The target was small ribosomal subunit protein uS11 from Mycoplasma genitalium.

Target sequence: MAKKKKINVPSGLIHVSCSPNNTIVSATDPSGNVLCWASSGTVGFKGFRKKTPYSAGVAADKVAKTVKEMGMGSVKMYLKGTGRGKDTTIRSFANAGITITEINEKTPIPHNGCKPPKRPR

Starting minibinder sequence: DFEAFFRRFGFEPNMTAEERVEQAARLAENGDRNSGFMLANMGIFMAEERGDRRRIRESIRALERRIRRTKDPEYREQLESQLADLREILAQ

Backbone model:
Amino acid sequence: MAKKKKINVPSGLIHVSCSPNNTIVSATDPSGNVLCWASSGTVGFKGFRKKTPYSAGVAADKVAKTVKEMGMGSVKMYLKGTGRGKDTTIRSFANAGITITEINEKTPIPHNGCKPPKRPR
Amino acid sequence: DFEAFFRRFGFEPNMTAEERVEQAARLAENGDRNSGFMLANMGIFMAEERGDRRRIRESIRALERRIRRTKDPEYREQLESQLADLREILAQ
Repeated sequence: MAKKKKINVPSGLIHVSCSPNNTIVSATDPSGNVLCWASSGTVGFKGFRKKTPYSAGVAADKVAKTVKEMGMGSVKMYLKGTGRGKDTTIRSFANAGITITEINEKTPIPHNGCKPPKRPR
Repeated sequence: DFEAFFRRFGFEPNMTAEERVEQAARLAENGDRNSGFMLANMGIFMAEERGDRRRIRESIRALERRIRRTKDPEYREQLESQLADLREILAQ
């Protein structure tokens, strides 16, 4: 491993935007500077194949591997959008051995496991 | 939080699709290629999430104009991929 010559970013932020047709995963340092990113399209999927949770996972795997090579051991994840790839991206980072210290999901919960949304008080 | 993230790169929540494409191009041309590519791809996300066909057409036109002026083959390929996605959405 070439860990002594590379930029060493021990923790960072992951921003995931999932739409029905595309998933974008970006990794930043704690100050918000983009270190790398990937999308369903940049990993080679086109058209309807970009719409699958699998393509979102591939994009997340690419980002996770890249930031792990930078020494990143922990991340906070921020997820947004109505697409189906969010859980897959979380699993990709966990499977890469990166500790997820916080998960912030901004998507409304009308699709909470196919149940109707709960009425707020 | 996403708004603060975008604002760091000169994006405001009320920008049109064309404004987003042009700002991403400025970032890419000024040497911030990671942010420029990411934000150009985000334009597709915003148009899809809103379901606004007029905004999608505006994004297509903006992408077509930017593609013709883009010399960087890697960035041009990313823009063409985004354009194809938007055209596919309108064909539905």

All structures and outcomes described here were computed, and none was confirmed by experiment.

## Candidate 1: N34->S/F37->A

The N34->S/F37->A variant was built from the starting design and was predicted to bind neither more strongly nor more weakly. Both replacements shortened side chains on the binder's third helix. Neither sequence could be placed reliably on the target, so there were no contacts to compare, and the starting sequence remained the working design.

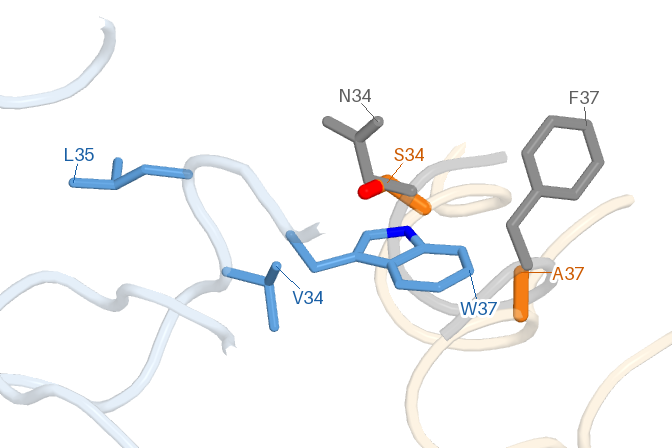
N34->S/F37->A near target V34, L35 and W37, with old side chains in gray, new ones in orange and target residues in blue. In every panel, a dashed line is a polar contact in that particular model; a bond that most other predictions lack is treated as absent in the text.

## Candidate 2: R8->D/M42->Q

R8->D/M42->Q yielded a binder expected to grip the target less firmly than the working design. It reversed a charge on helix 1 and made a hydrophobic position on helix 3 polar. With the binding mode still uncertain, no contact explained the decline, and the pair was dropped.

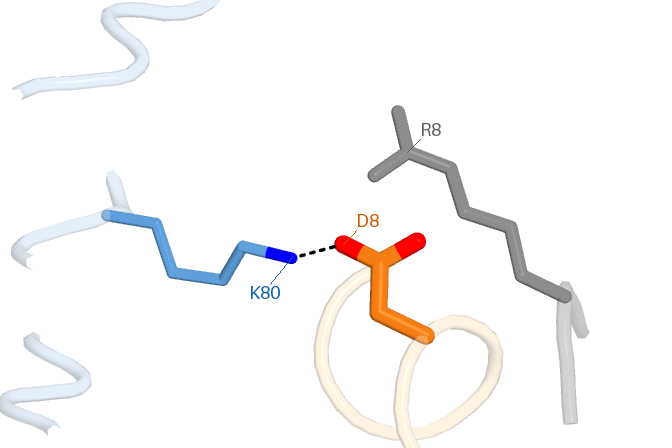
R8->D near target K80, with the old binder superimposed on the new pose.

## Candidate 3: D1->S/M46->D

When D1->S/M46->D was introduced, predicted binding improved, and this became the working design. The binder now had a well-defined position on the target. Its N-terminal S1 only grazed target H15 and Y78, while D46 on helix 3 had no consistent partner. Those sparse contacts did not explain the gain, and either replacement could have been responsible.

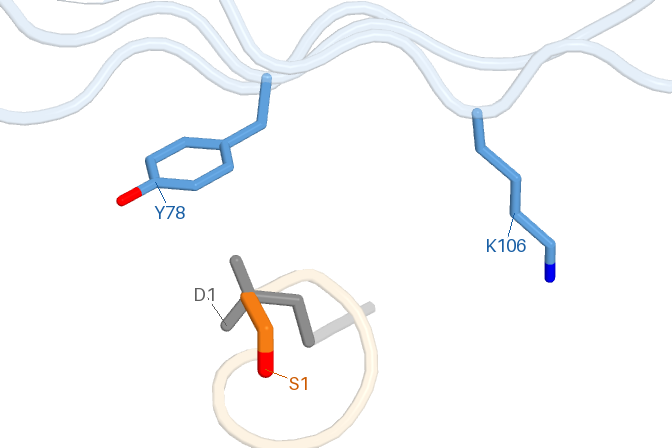
D1->S beside target Y78 and K106.

## Candidate 4: N34->V/S35->E

N34->V/S35->E, placed in the working design, shifted computed binding unfavorably and was discarded. On binder helix 3, N34 had made a backbone hydrogen bond to target W37, and S35 had brushed target V34. Afterward the complex was no longer well defined. Glutamate may have been a poor neighbor for the target's valine, or a β-branched residue may have suited the helix badly.

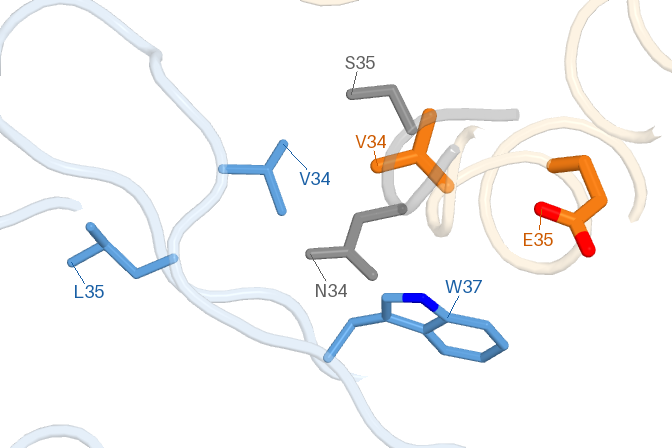
N34->V/S35->E alongside target V34, L35 and W37.

## Candidate 5: E48->F

When the binder took on E48->F, its modelled engagement with the target was preserved. E48, on helix 3, had hydrogen-bonded to target S19 and N21, whereas phenylalanine rested against target P20. Binder N34 and N41 also lost their contacts with target W37. The new nonpolar contact may have roughly offset these losses, and E48 stayed.

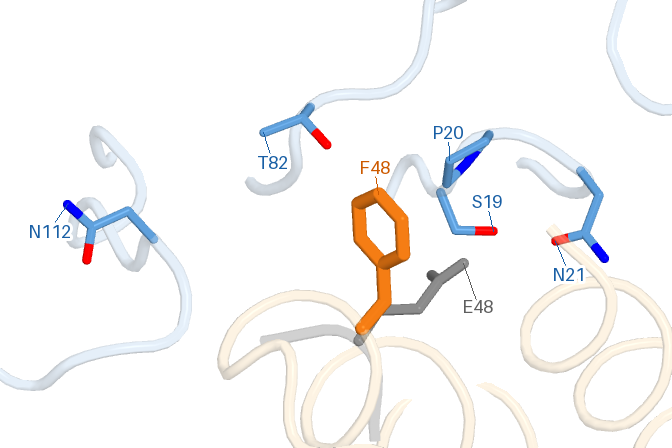
E48->F with target S19, P20, N21 and T82.

## Candidate 6: F5->M/N41->T

The F5->M/N41->T variant came out level with the working design in predicted binding and was not kept. On helix 1, F5 had touched target H15 and T28, while methionine reached only H15. On helix 3, threonine kept the asparagine's contact with target I24 but lost W37.

Elsewhere, a salt bridge from binder E3 to target K106 appeared as one from binder E88 to target K51 disappeared. Together with some shifts in packing, this looked like an even trade.

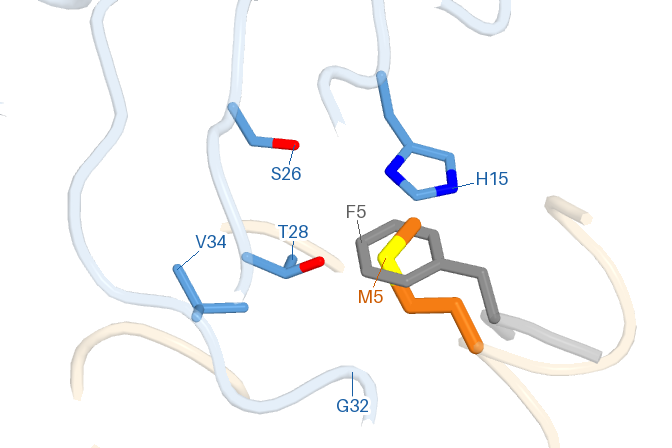
F5->M among target H15, S26, T28 and V34.

## Candidate 7: N34->S/F45->M

N34->S/F45->M gave a binder predicted to hold the target far more firmly, and both replacements were carried forward. On helix 3, F45 had lain against target S17, C18, S19, N22 and I24. Methionine kept all of these and added T23, perhaps because a flexible chain followed the two strands better than a rigid ring. Binder S34 hydrogen-bonded to target W37, where N34 had used its backbone.

Binder F2, M38 and E49 also gained packing against target V16, I24 and G81, respectively, although binder N41 let go of target W37 and the E88 salt bridge was lost. The credit could not be divided, since N34->S had otherwise been tried only alongside F37->A, in a design without a settled pose.

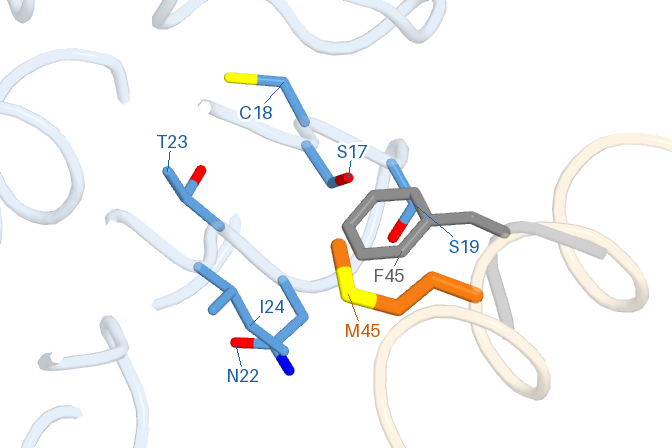
F45->M against target S17, C18, S19, N22, T23 and I24.

## Candidate 8: R8->E/E49->V

Introducing R8->E/E49->V greatly weakened predicted binding, and the pair was rejected. R8 on helix 1 had hydrogen-bonded to target N33 and the backbone of S31 and G32. E49 on helix 3 had nestled against target S19, G81 and T82, with hydrogen bonds to T82 and its backbone. The variant had no reliable placement at all. Disturbing polar attachments to two target loops at once was a plausible cause, though their separate importance remained unknown.

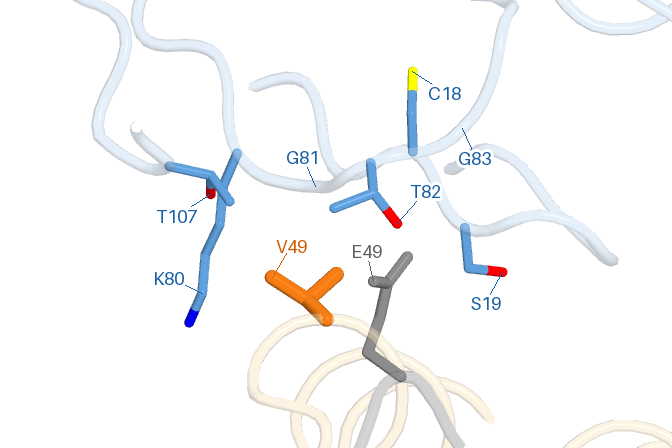
E49->V near target S19, G81, T82 and G83.

## Candidate 9: F9->Y

F9->Y shifted modelled binding favorably and joined the working design. The phenylalanine on helix 1 had packed against target V34. Tyrosine preserved that contact and added a hydrogen bond to the same residue's backbone, while binder M45 lost touch with target T23. As this replacement came alone, the gain belonged to it, most likely because the hydroxyl found a polar partner without displacing the ring.

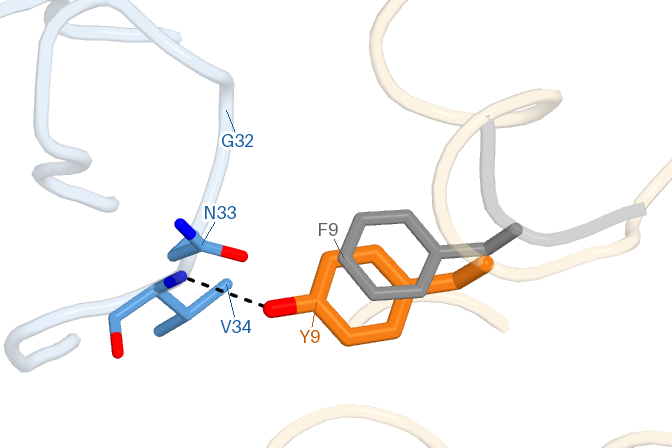
F9->Y beside target G32, N33 and V34.

## Candidate 10: F6->Y/S35->I

With F6->Y/S35->I, the binder was expected to engage the target about as well as before, so neither replacement was retained. Either ring at binder position 6 only skimmed target K80, and both serine and isoleucine at position 35 leaned on target V34. Binder M42 lost its contact with target S17. Unlike the hydroxyl of Y9, that of Y6 found no hydrogen bond across the interface.

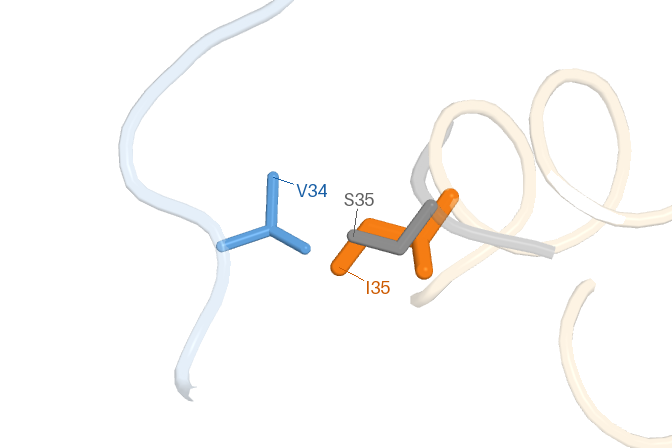
S35->I next to target V34.

## Candidate 11: F2->L/Q92->H

The F2->L/Q92->H variant was predicted to be a much weaker binder than the working design and was set aside. F2, on helix 1, had spanned two target strands, touching H15, V16, Y78, L79 and K80, but leucine reached only H15 and K80. At the binder's C-terminus, histidine lost the hydrogen bond from Q92 to target N21.

The backbone hydrogen bond from binder S1 to target H15 also went. Leucine seemed too small to stand in for the ring, but the change at position 92 could have contributed too.

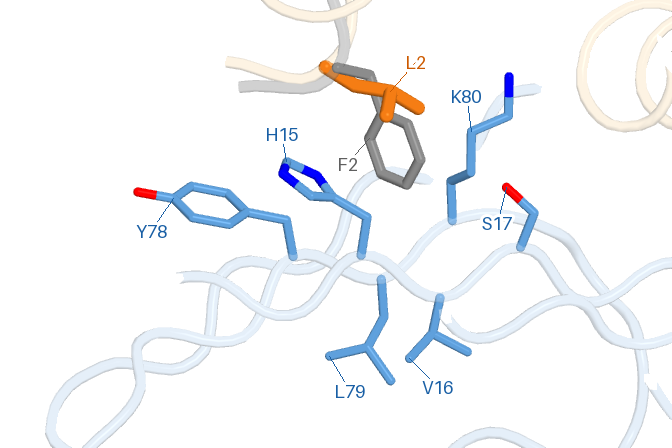
F2->L among target H15, V16, Y78, L79 and K80.

## Candidate 12: F5->Q/M42->Y

F5->Q/M42->Y produced a far looser computed grip and was not kept. Binder F5 had covered target H15, S26, T28 and V34, while glutamine retained only H15. Binder M42 had touched target H15, S17 and I24, while tyrosine retained only S17. Both helices thus lost coverage of the target's strands. A polar amide at position 5, a bulky ring at position 42, or both may have fitted this surface poorly.

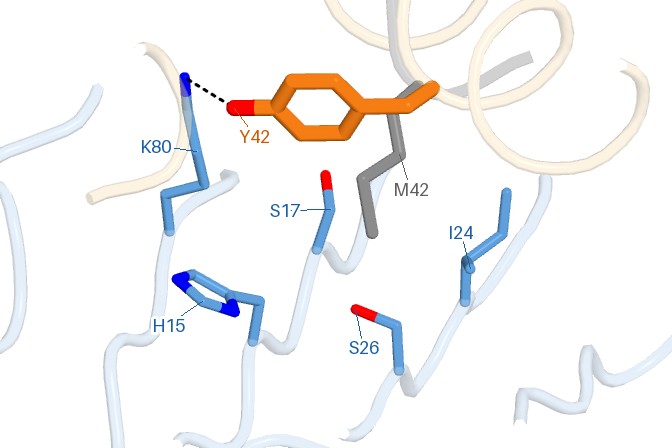
M42->Y facing target H15, S17 and I24.

## Candidate 13: N41->L

When N41->L was introduced, predicted binding weakened, so asparagine stayed. On helix 3, N41 had made only glancing contact with target I24. Leucine packed against it, and binder R8 gained packing on target S31. The contacts therefore did not explain the loss, a reminder that additional hydrophobic contact need not improve a design.

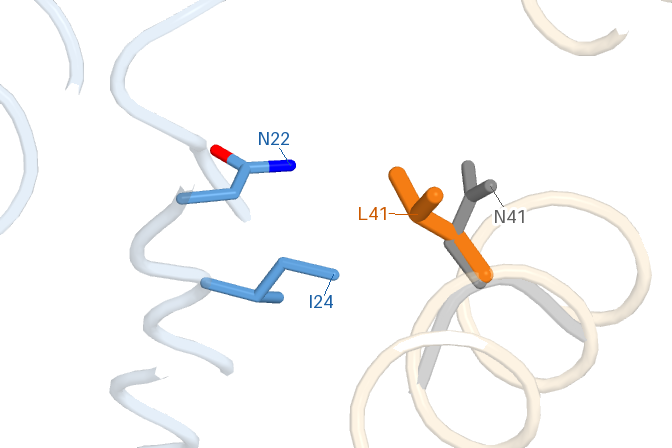
N41->L near target N22 and I24.

## Candidate 14: F2->E/Q92->T

Placed in the working design, F2->E/Q92->T moved computed binding sharply downward and was rejected. Glutamate formed salt bridges with target K80 and K106 but gave up the ring's contacts with target H15, V16, Y78 and L79. Threonine did not maintain the hydrogen bond to target N21.

The binder also shifted, losing contacts from its S1, F5 and M38 to target H15, S26 and I24, respectively. The new charge pairs apparently could not make up for the lost packing and hydrogen bonds.

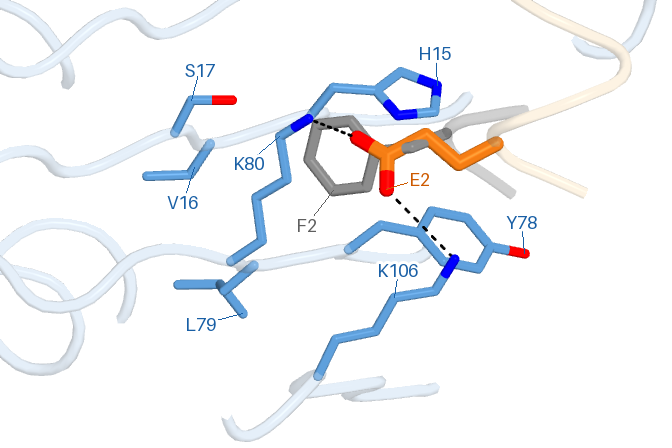
F2->E with target H15, V16, Y78, K80 and K106.

## Candidate 15: R20->W/E88->F

After the binder took on R20->W/E88->F, its predicted engagement was essentially unchanged, and the working design stood. Position 20, on helix 2, made no lasting target contact with either side chain. On helix 5, E88 had been similarly unengaged, and phenylalanine just reached target N21. Both rings probably lay too far from the main interface to matter.

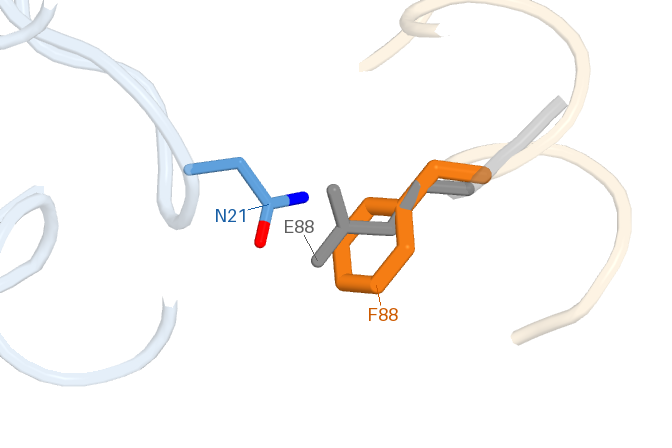
E88->F near target N21.

## Candidate 16: F5->L/F6->I

The F5->L/F6->I variant was modelled as neither a stronger nor a weaker binder and was not adopted. Leucine kept target H15 but lost S26, T28 and V34, and isoleucine lost the faint contact with target K80. Binder M42 exchanged target I24 for K80.

Like methionine earlier, leucine suggested that position 5 could manage without a ring. Glutamine had also kept only H15, so the decline in candidate 12 more likely reflected its polarity or the accompanying M42->Y.

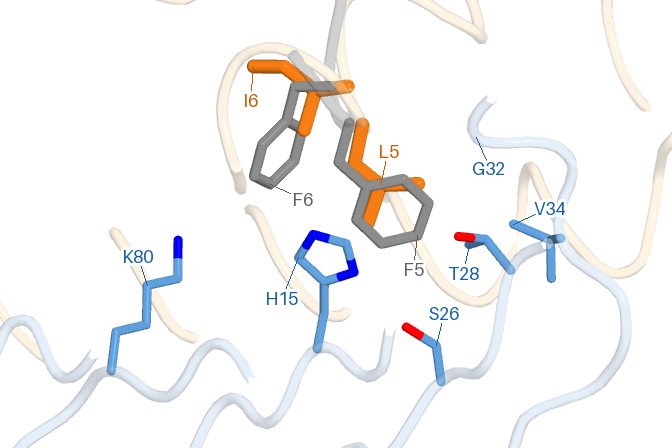
F5->L/F6->I with target H15, S26, T28, V34 and K80.

## Candidate 17: S34->I/Q92->W

S34->I/Q92->W yielded a binder predicted to grip much less firmly, and it was discarded. Binder S34 had hydrogen-bonded to target W37 through both backbone and side chain. Isoleucine kept the backbone bond and packed against W37, but had no hydroxyl to offer. Tryptophan at position 92 lost the bond to target N21 and found no stable alternative. Either missing hydrogen bond could have mattered, and a new one from binder Y9 to the backbone of target G32 evidently did not compensate.

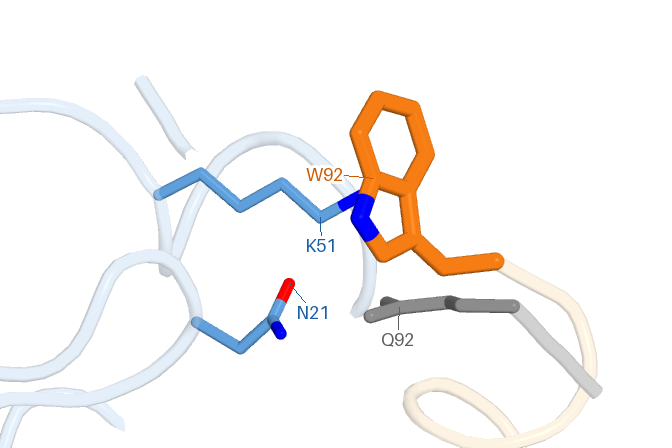
Q92->W near target N21 and K51.

## The final design

The best design was candidate 9, carrying D1->S/F9->Y/N34->S/F45->M/M46->D. It was predicted to bind far better than the starting sequence, with a confidently modelled interface.

Final sequence: SFEAFFRRYGFEPNMTAEERVEQAARLAENGDRSSGFMLANMGIMDAEERGDRRRIRESIRALERRIRRTKDPEYREQLESQLADLREILAQ

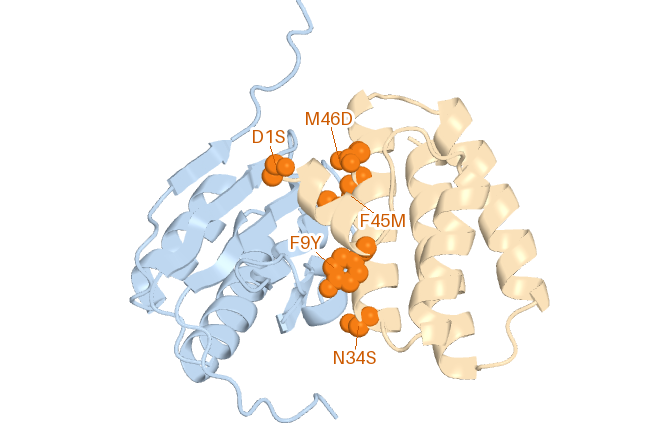
The final complex, with the target in pale blue, the binder in pale orange and side chains that differ from the start as orange spheres.

The predictions favored a binder that laid hydrophobic side chains from helices 1 and 3 across the target's strands. These were phenylalanine at position 2 over target H15, V16 and Y78 to K80, a nonpolar residue at position 5, and methionines at 38, 42 and 45 around target I24, with binder F37 against target W37.

Polar contacts surrounded this core. The clearest preference was for tyrosine at position 9, bonded to the backbone of target V34. Paired replacements also supported serine at 34 for target W37, arginine at 8 for the target's S31 to N33 loop, glutamate at 49 for target T82, and glutamine at 92 for target N21. In the final model, binder D46 and D85 formed salt bridges with target K80 and K50, respectively.

The predictions argued against leucine at binder position 41. With less certainty, because these replacements came in pairs, they also disfavored removing the ring at 2, placing an acid at 8, putting β-branched hydrophobic residues at 34 or 49, and replacing M42 or Q92. Added aromatic bulk at the margins brought no predicted benefit.